Side chain by side chain: an antibody Fv against a DUF1797 protein

The target was a DUF1797 family protein from Planococcaceae, with this sequence: MELNNIKELLMTISQYHTVNITQTFSKTGEDWIVVKCMPETRVLELTYIQTQTVEHHTSIDEAATIIARQIN

The starting binder was an antibody Fv, made of heavy chain (HC) and light chain (LC) variable domains: VH: QVQLVQSGAEVKKPGASVKVSCKASGYSFTLGLFNWVRQATGQGLEWMGWIIININKKGYAQKFQGRVTMTRNTSISTAYMELSSLRSEDTAVYYCARDNFGGSPAALFYWGQGTTVTVSS VL: QSVLTQPPSVSAAPGQKVTISCSGSSSNIGSNDVSWYQQLPGTAPKLLIYDNNKRPSGIPDRFSGSKSGTSATLGITGLQTGDEADYYCGTADTSGEFAVVFGGGTKLTVL

The site was a mostly helical stretch of the target running from E8 to V19, together with the loop just beyond it. In the starting design, HC L33, HC I52, HC D99, HC F101 and HC P105 surrounded target Y16. HC N54 and HC I55 lay against target L9 and T12, while HC W50 and LC F98 met target V19. Below, binder residues always carry HC or LC, and unprefixed residues belong to the target. Numbering is sequential along each chain and follows no antibody scheme.

All the structures and effects described here are predictions from a structural model, and none has been verified by experiment.

Round 1 tried LC F98W, which behaved in the model as an improved binder. The phenylalanine in CDR-L3 had rested against V19, and the tryptophan did the same. Elsewhere, HC P105 reached V19, HC F101 drew away from M11, and HC N54 lost a hydrogen bond to the E8 backbone. The broader indole ring may have covered the hydrophobic valine more fully. The substitution was carried forward in the running best.

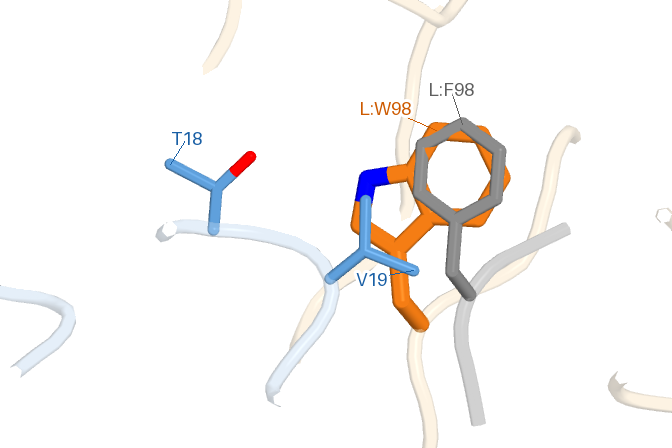
LC F98W beside target T18 and V19, with the old side chain in gray, the new one in orange and the target residues in blue. Each close-up shows one of several predicted models, with close polar atoms joined by dashes; a bond that most other predictions lack is treated as absent in the text.

Round 2 introduced HC L33M, and according to the prediction, this variant bound the target far better than the running best. The leucine in CDR-H1 had lain against Y16 and hydrogen bonded to it through its own backbone. Methionine kept both interactions and also reached V19, while HC F101 regained M11 and HC P105 let go of V19. A longer, unbranched side chain probably suited the position because it could span the tyrosine and the valine. This substitution was kept too.

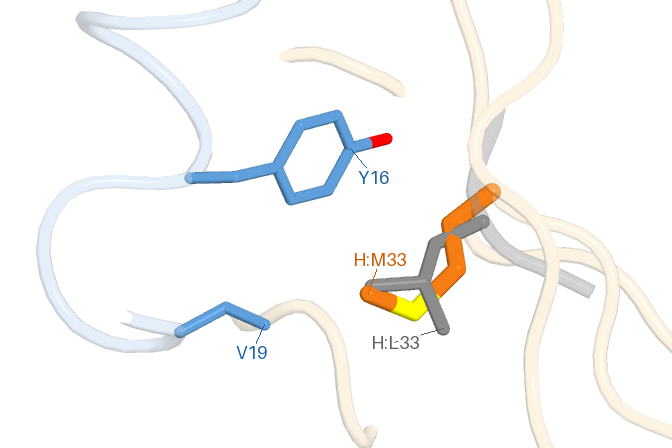
HC L33M with target Y16 and V19.

Under HC N54W, in round 3, the predicted affinity moved downward. The asparagine in CDR-H2 had touched L9 and T12, with a hydrogen bond to T12 and a less consistent one to the E8 backbone. Tryptophan made neither bond and leaned on E8 and L9. Its bulk may have been awkward so close to the helix, even though HC I55 picked up L9 and HC K57 bonded to the T22 backbone. The asparagine stayed.

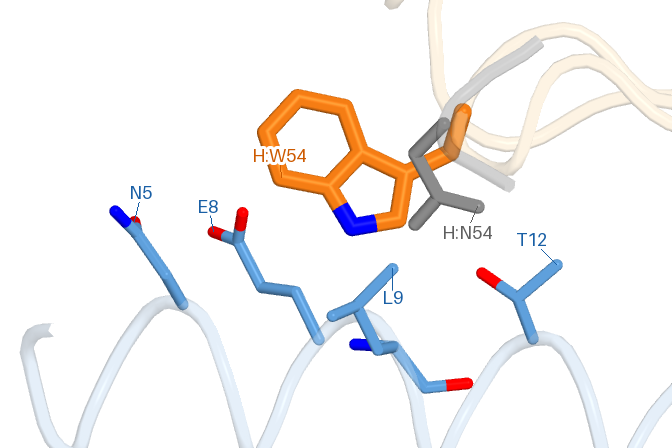
HC N54W with target N5, E8, L9 and T12.

In round 4, HC G103H was modelled as a binder equivalent to the running best. This CDR-H3 position bonded to Q15 through its backbone, which histidine could do just as glycine had. The imidazole ring added no contact, and HC F101 slipped off T12 and Y16 at no evident cost. The substitution was not adopted.

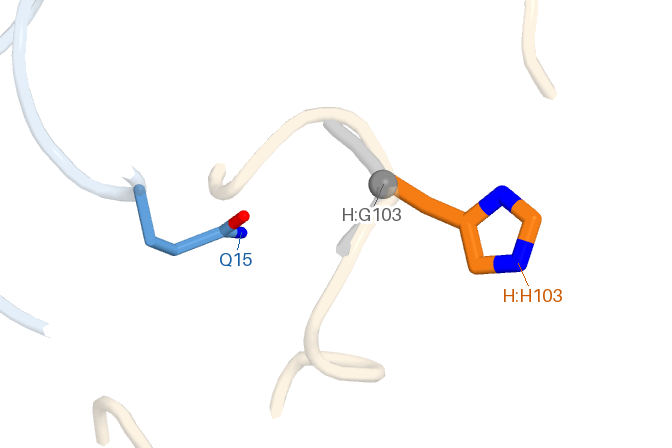
HC G103H with target Q15.

Round 5 tested HC D99G, which was predicted to bind far worse than the running best. The aspartate in CDR-H3 had both touched Y16 and hydrogen bonded to it, whereas glycine had no lasting contact with the target. The losses spread along the loop, as HC F101 left M11 and T12 and HC G102 lost its backbone bond to Q15. A new backbone bond from HC L31 to Y16 and a contact between HC P105 and V19 did not compensate. A carboxylate is a good partner for a tyrosine hydroxyl, and trading it for flexible glycine probably loosened the whole loop. The aspartate was retained.

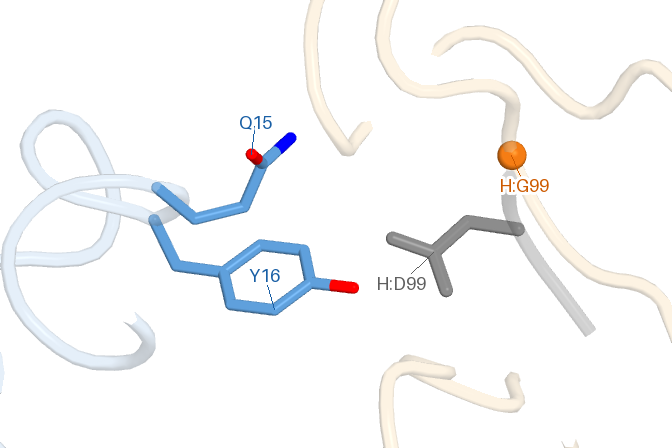
HC D99G with target Q15 and Y16.

With HC I55L in round 6, the computed affinity rose. In the running best, this CDR-H2 isoleucine had touched T12 and I21. Leucine held on to both and added L9, I13 and the strand residue Q23, while HC K57 gained a hydrogen bond to the T22 backbone. The two side chains are the same size, but leucine branches farther from the backbone, which may have let it settle more fully between helix and strand. It became part of the running best.

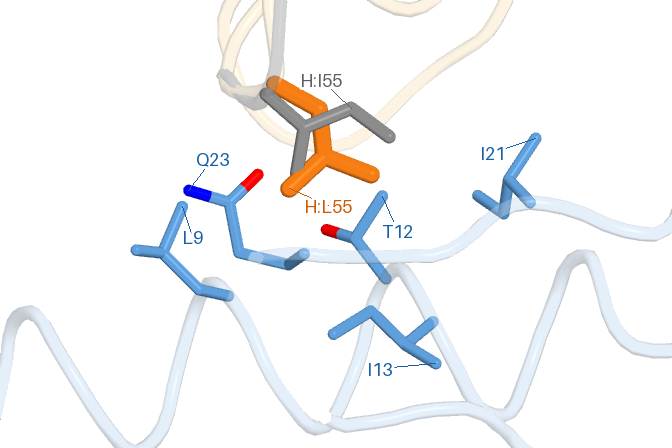
HC I55L with target L9, T12, I13, I21 and Q23.

The round 7 variant, HC N54L, behaved in the model much like the running best. Leucine gave up the asparagine's contact and hydrogen bond with T12 and lay against E8 and L9, while HC L55 lost touch with I13. The T12 bond therefore seemed dispensable, perhaps because nonpolar contact could stand in for it. The running best was unchanged.

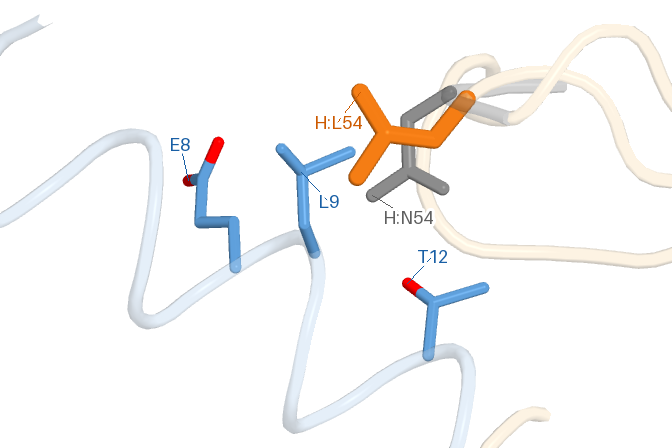
HC N54L with target E8, L9 and T12.

Round 8 brought HC L55W, and the prediction had it binding far worse than the running best. Tryptophan kept the leucine's contacts with L9, T12, I13 and Q23 and added a hydrogen bond to the L9 backbone, but it lost I21. HC K57 took up I21, and HC D99 gained a bond to Q15. These contacts alone do not explain so large a drop, though the rigid ring may have been too big for a space that fitted leucine. The leucine remained.

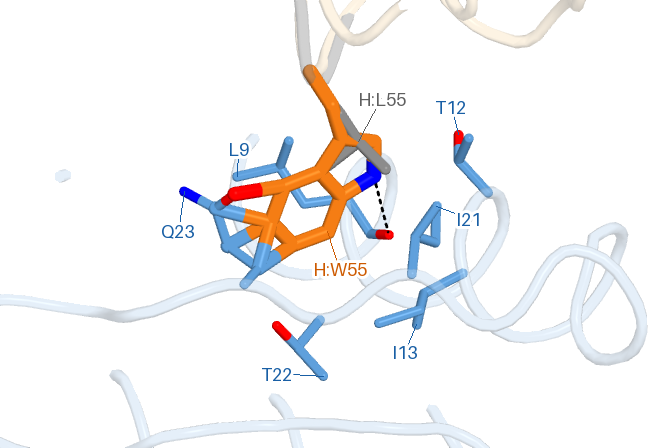
HC L55W with target L9, T12, I13, I21, T22 and Q23.

Under HC F101W, in round 9, the expected affinity hardly moved. The phenylalanine in CDR-H3 had stretched across M11, T12, Q15 and Y16, and tryptophan covered the same patch apart from Y16. Either aromatic ring seemed able to lie along this face of the helix, and the phenylalanine was left in place.

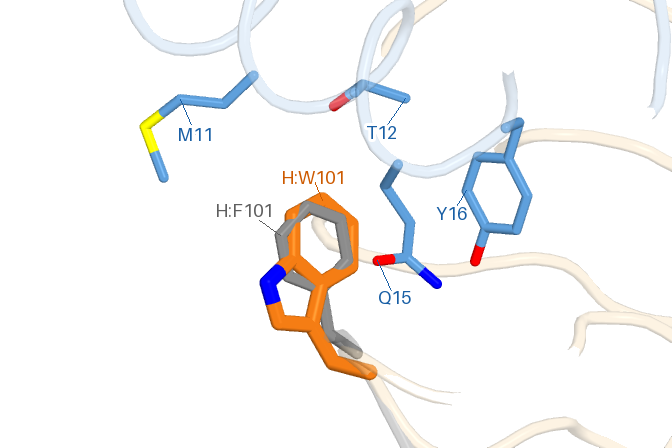
HC F101W with target M11, T12, Q15 and Y16.

Round 10 returned to HC G103H, now in a design carrying HC L55, and the variant was modelled as on a par with the running best. The backbone bond to Q15 again survived the change from glycine, and HC F101 again lost Y16. The altered CDR-H2 had apparently given histidine nothing new to do, and it was not carried forward.

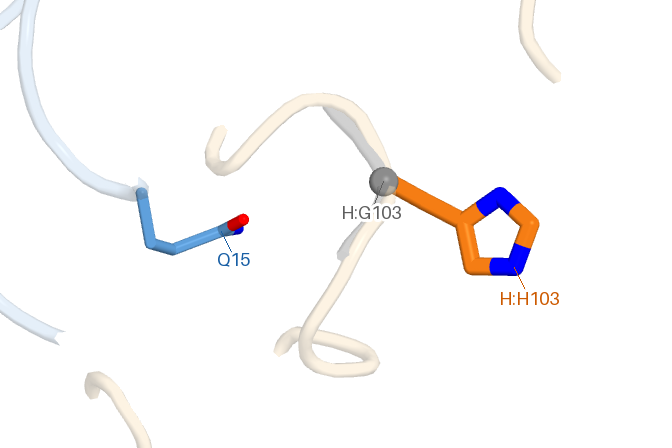
HC G103H beside target Q15.

In round 11, LC W98Q bound worse than the running best, according to the prediction. Tryptophan had covered V19, but glutamine found no stable partner on the target. HC M33 also lost V19, HC W50 lost I21 and HC G102 lost its bond to Q15, although HC K57 gained I21. A flexible polar side chain is a poor match for valine, and the large ring may also have supported its heavy chain neighbours. The tryptophan stayed.

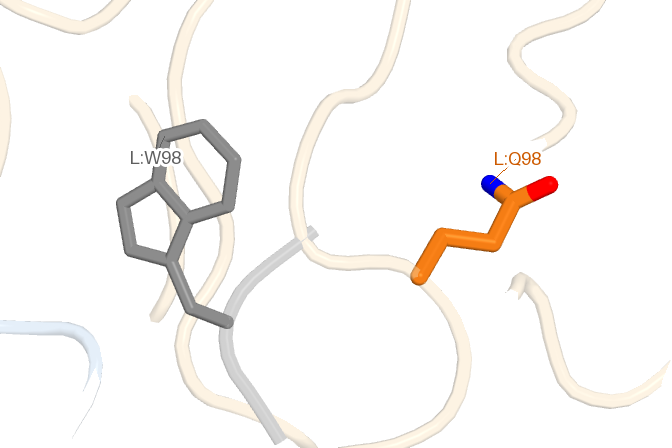
LC W98Q, with the old binder laid onto the new pose and no target residue close enough to be drawn.

With HC N54I in round 12, the predicted affinity held about level. Isoleucine kept the asparagine's contacts with L9 and T12 and added E8, but its side chain could not hydrogen bond to T12. HC L55 lost I13, as it had in round 7. A medium-sized aliphatic residue again looked like an even trade, and the asparagine was kept.

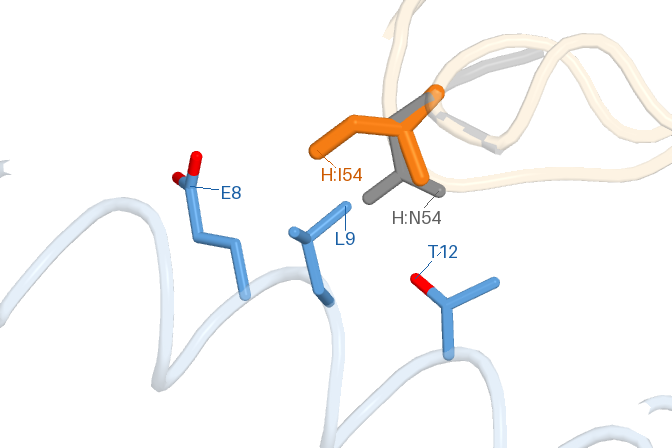
HC N54I with target E8, L9 and T12.

Round 13 tried HC G103Q, which the model treated as equivalent to the running best. Glutamine preserved the glycine's backbone bond to Q15, and no other contact changed. As with histidine, this suggested that the target engaged the main chain here and had little use for the side chain. The glycine remained.

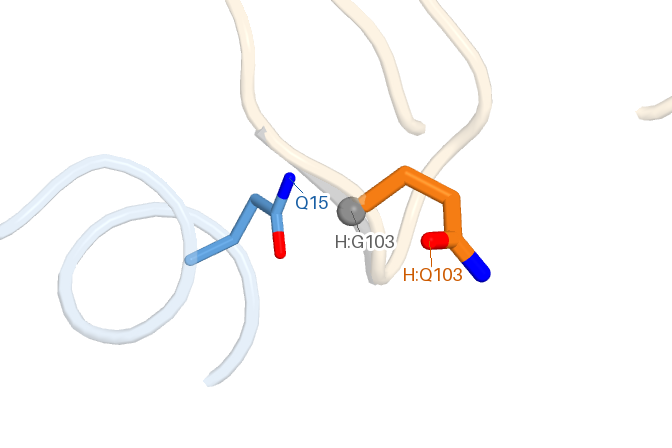
HC G103Q with target Q15.

The round 14 variant, HC M33S, was predicted to bind more weakly than the running best. Serine still made the backbone bond to Y16, but lacked the methionine's side-chain contacts with Y16 and V19. Around it, HC W50 exchanged I21 for Y16, HC K57 picked up I21 and HC F101 lost Y16. The short polar residue probably left unfilled the hydrophobic space that methionine had occupied, and it was not kept.

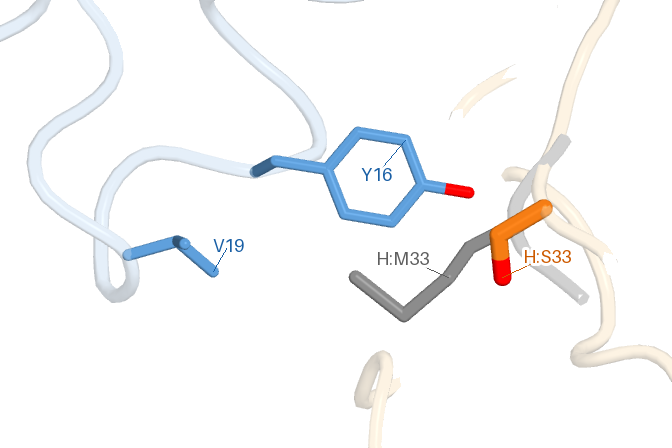
HC M33S with target Y16 and V19.

Under HC N54Y, in round 15, the computed affinity fell. Tyrosine lay against E8 and L9 and hydrogen bonded to E8, but abandoned the asparagine's hold on T12. HC L55 lost Q23, while HC K57 gained I21. Leucine at HC position 54 had also left T12 without a penalty, so the likelier problem was the aromatic bulk that tyrosine shares with tryptophan. The substitution was set aside.

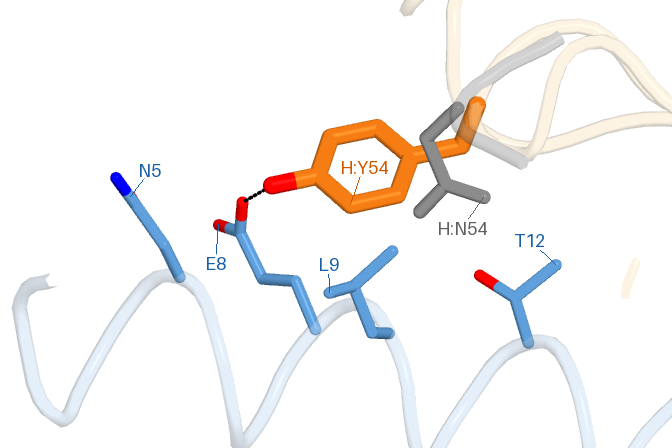
HC N54Y with target N5, E8, L9 and T12.

In round 16, HC N100Q behaved in the model about the same as the running best. The asparagine in CDR-H3 had only grazed Q15, and glutamine did no more despite its extra length. HC F101 lost Y16, once more without evident cost. Swapping one amide for another at the fringe of the interface seemed to matter little, and the running best stood.

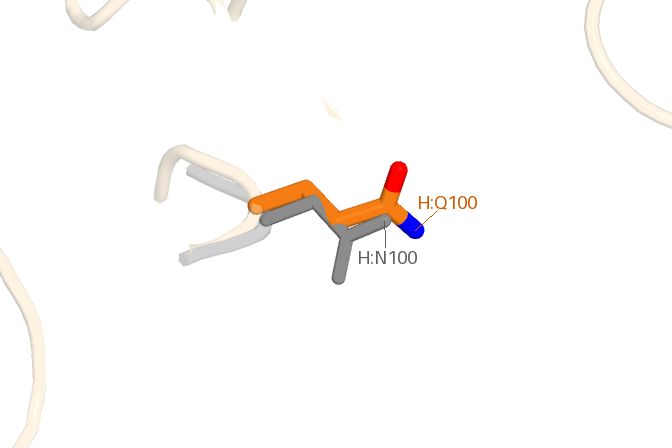
HC N100Q, with no target residue near enough to be drawn.

The best design overall was the one from round 6, combining HC L33M/I55L with LC F98W. It was predicted to bind far better than the start, and its interface was modelled with confidence.

Its sequence was: VH: QVQLVQSGAEVKKPGASVKVSCKASGYSFTLGMFNWVRQATGQGLEWMGWIIINLNKKGYAQKFQGRVTMTRNTSISTAYMELSSLRSEDTAVYYCARDNFGGSPAALFYWGQGTTVTVSS VL: QSVLTQPPSVSAAPGQKVTISCSGSSSNIGSNDVSWYQQLPGTAPKLLIYDNNKRPSGIPDRFSGSKSGTSATLGITGLQTGDEADYYCGTADTSGEWAVVFGGGTKLTVL

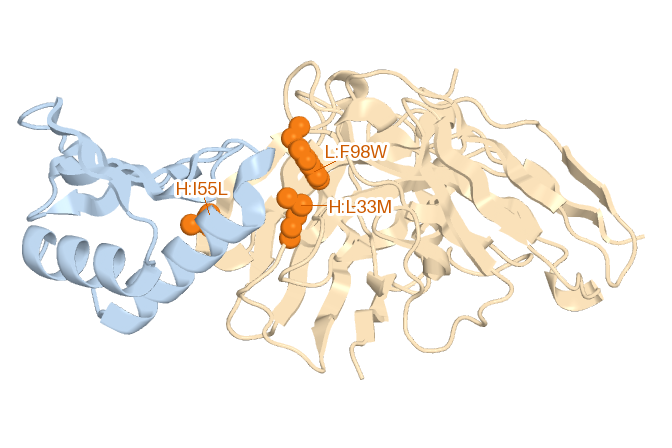
The whole final complex, with the target in pale blue, the binder in pale orange and the side chains that differ from the start as orange spheres.

Taken together, the predictions favored a binder that anchored target Y16 with a hydrogen bond and covered the nearby hydrophobic surface with well-fitted side chains. That meant aspartate at HC 99 to bond to Y16, methionine at HC 33 to span Y16 and V19, and a large aromatic at LC 98 over V19, with tryptophan ahead of phenylalanine. At HC 55, leucine suited the patch around L9, I13 and I21 better than isoleucine. HC W50 and HC I52 completed the hydrophobic cover, though neither was varied.

The predictions left more freedom elsewhere. HC 101 accepted phenylalanine or tryptophan, HC 54 took asparagine, leucine or isoleucine, and HC 100 took either amide. HC 103 made its backbone bond to Q15 with every residue tried. They argued against small or polar replacements at HC 33 and LC 98 and against bulky aromatics at HC 54, and most strongly against glycine at HC 99 and tryptophan at HC 55.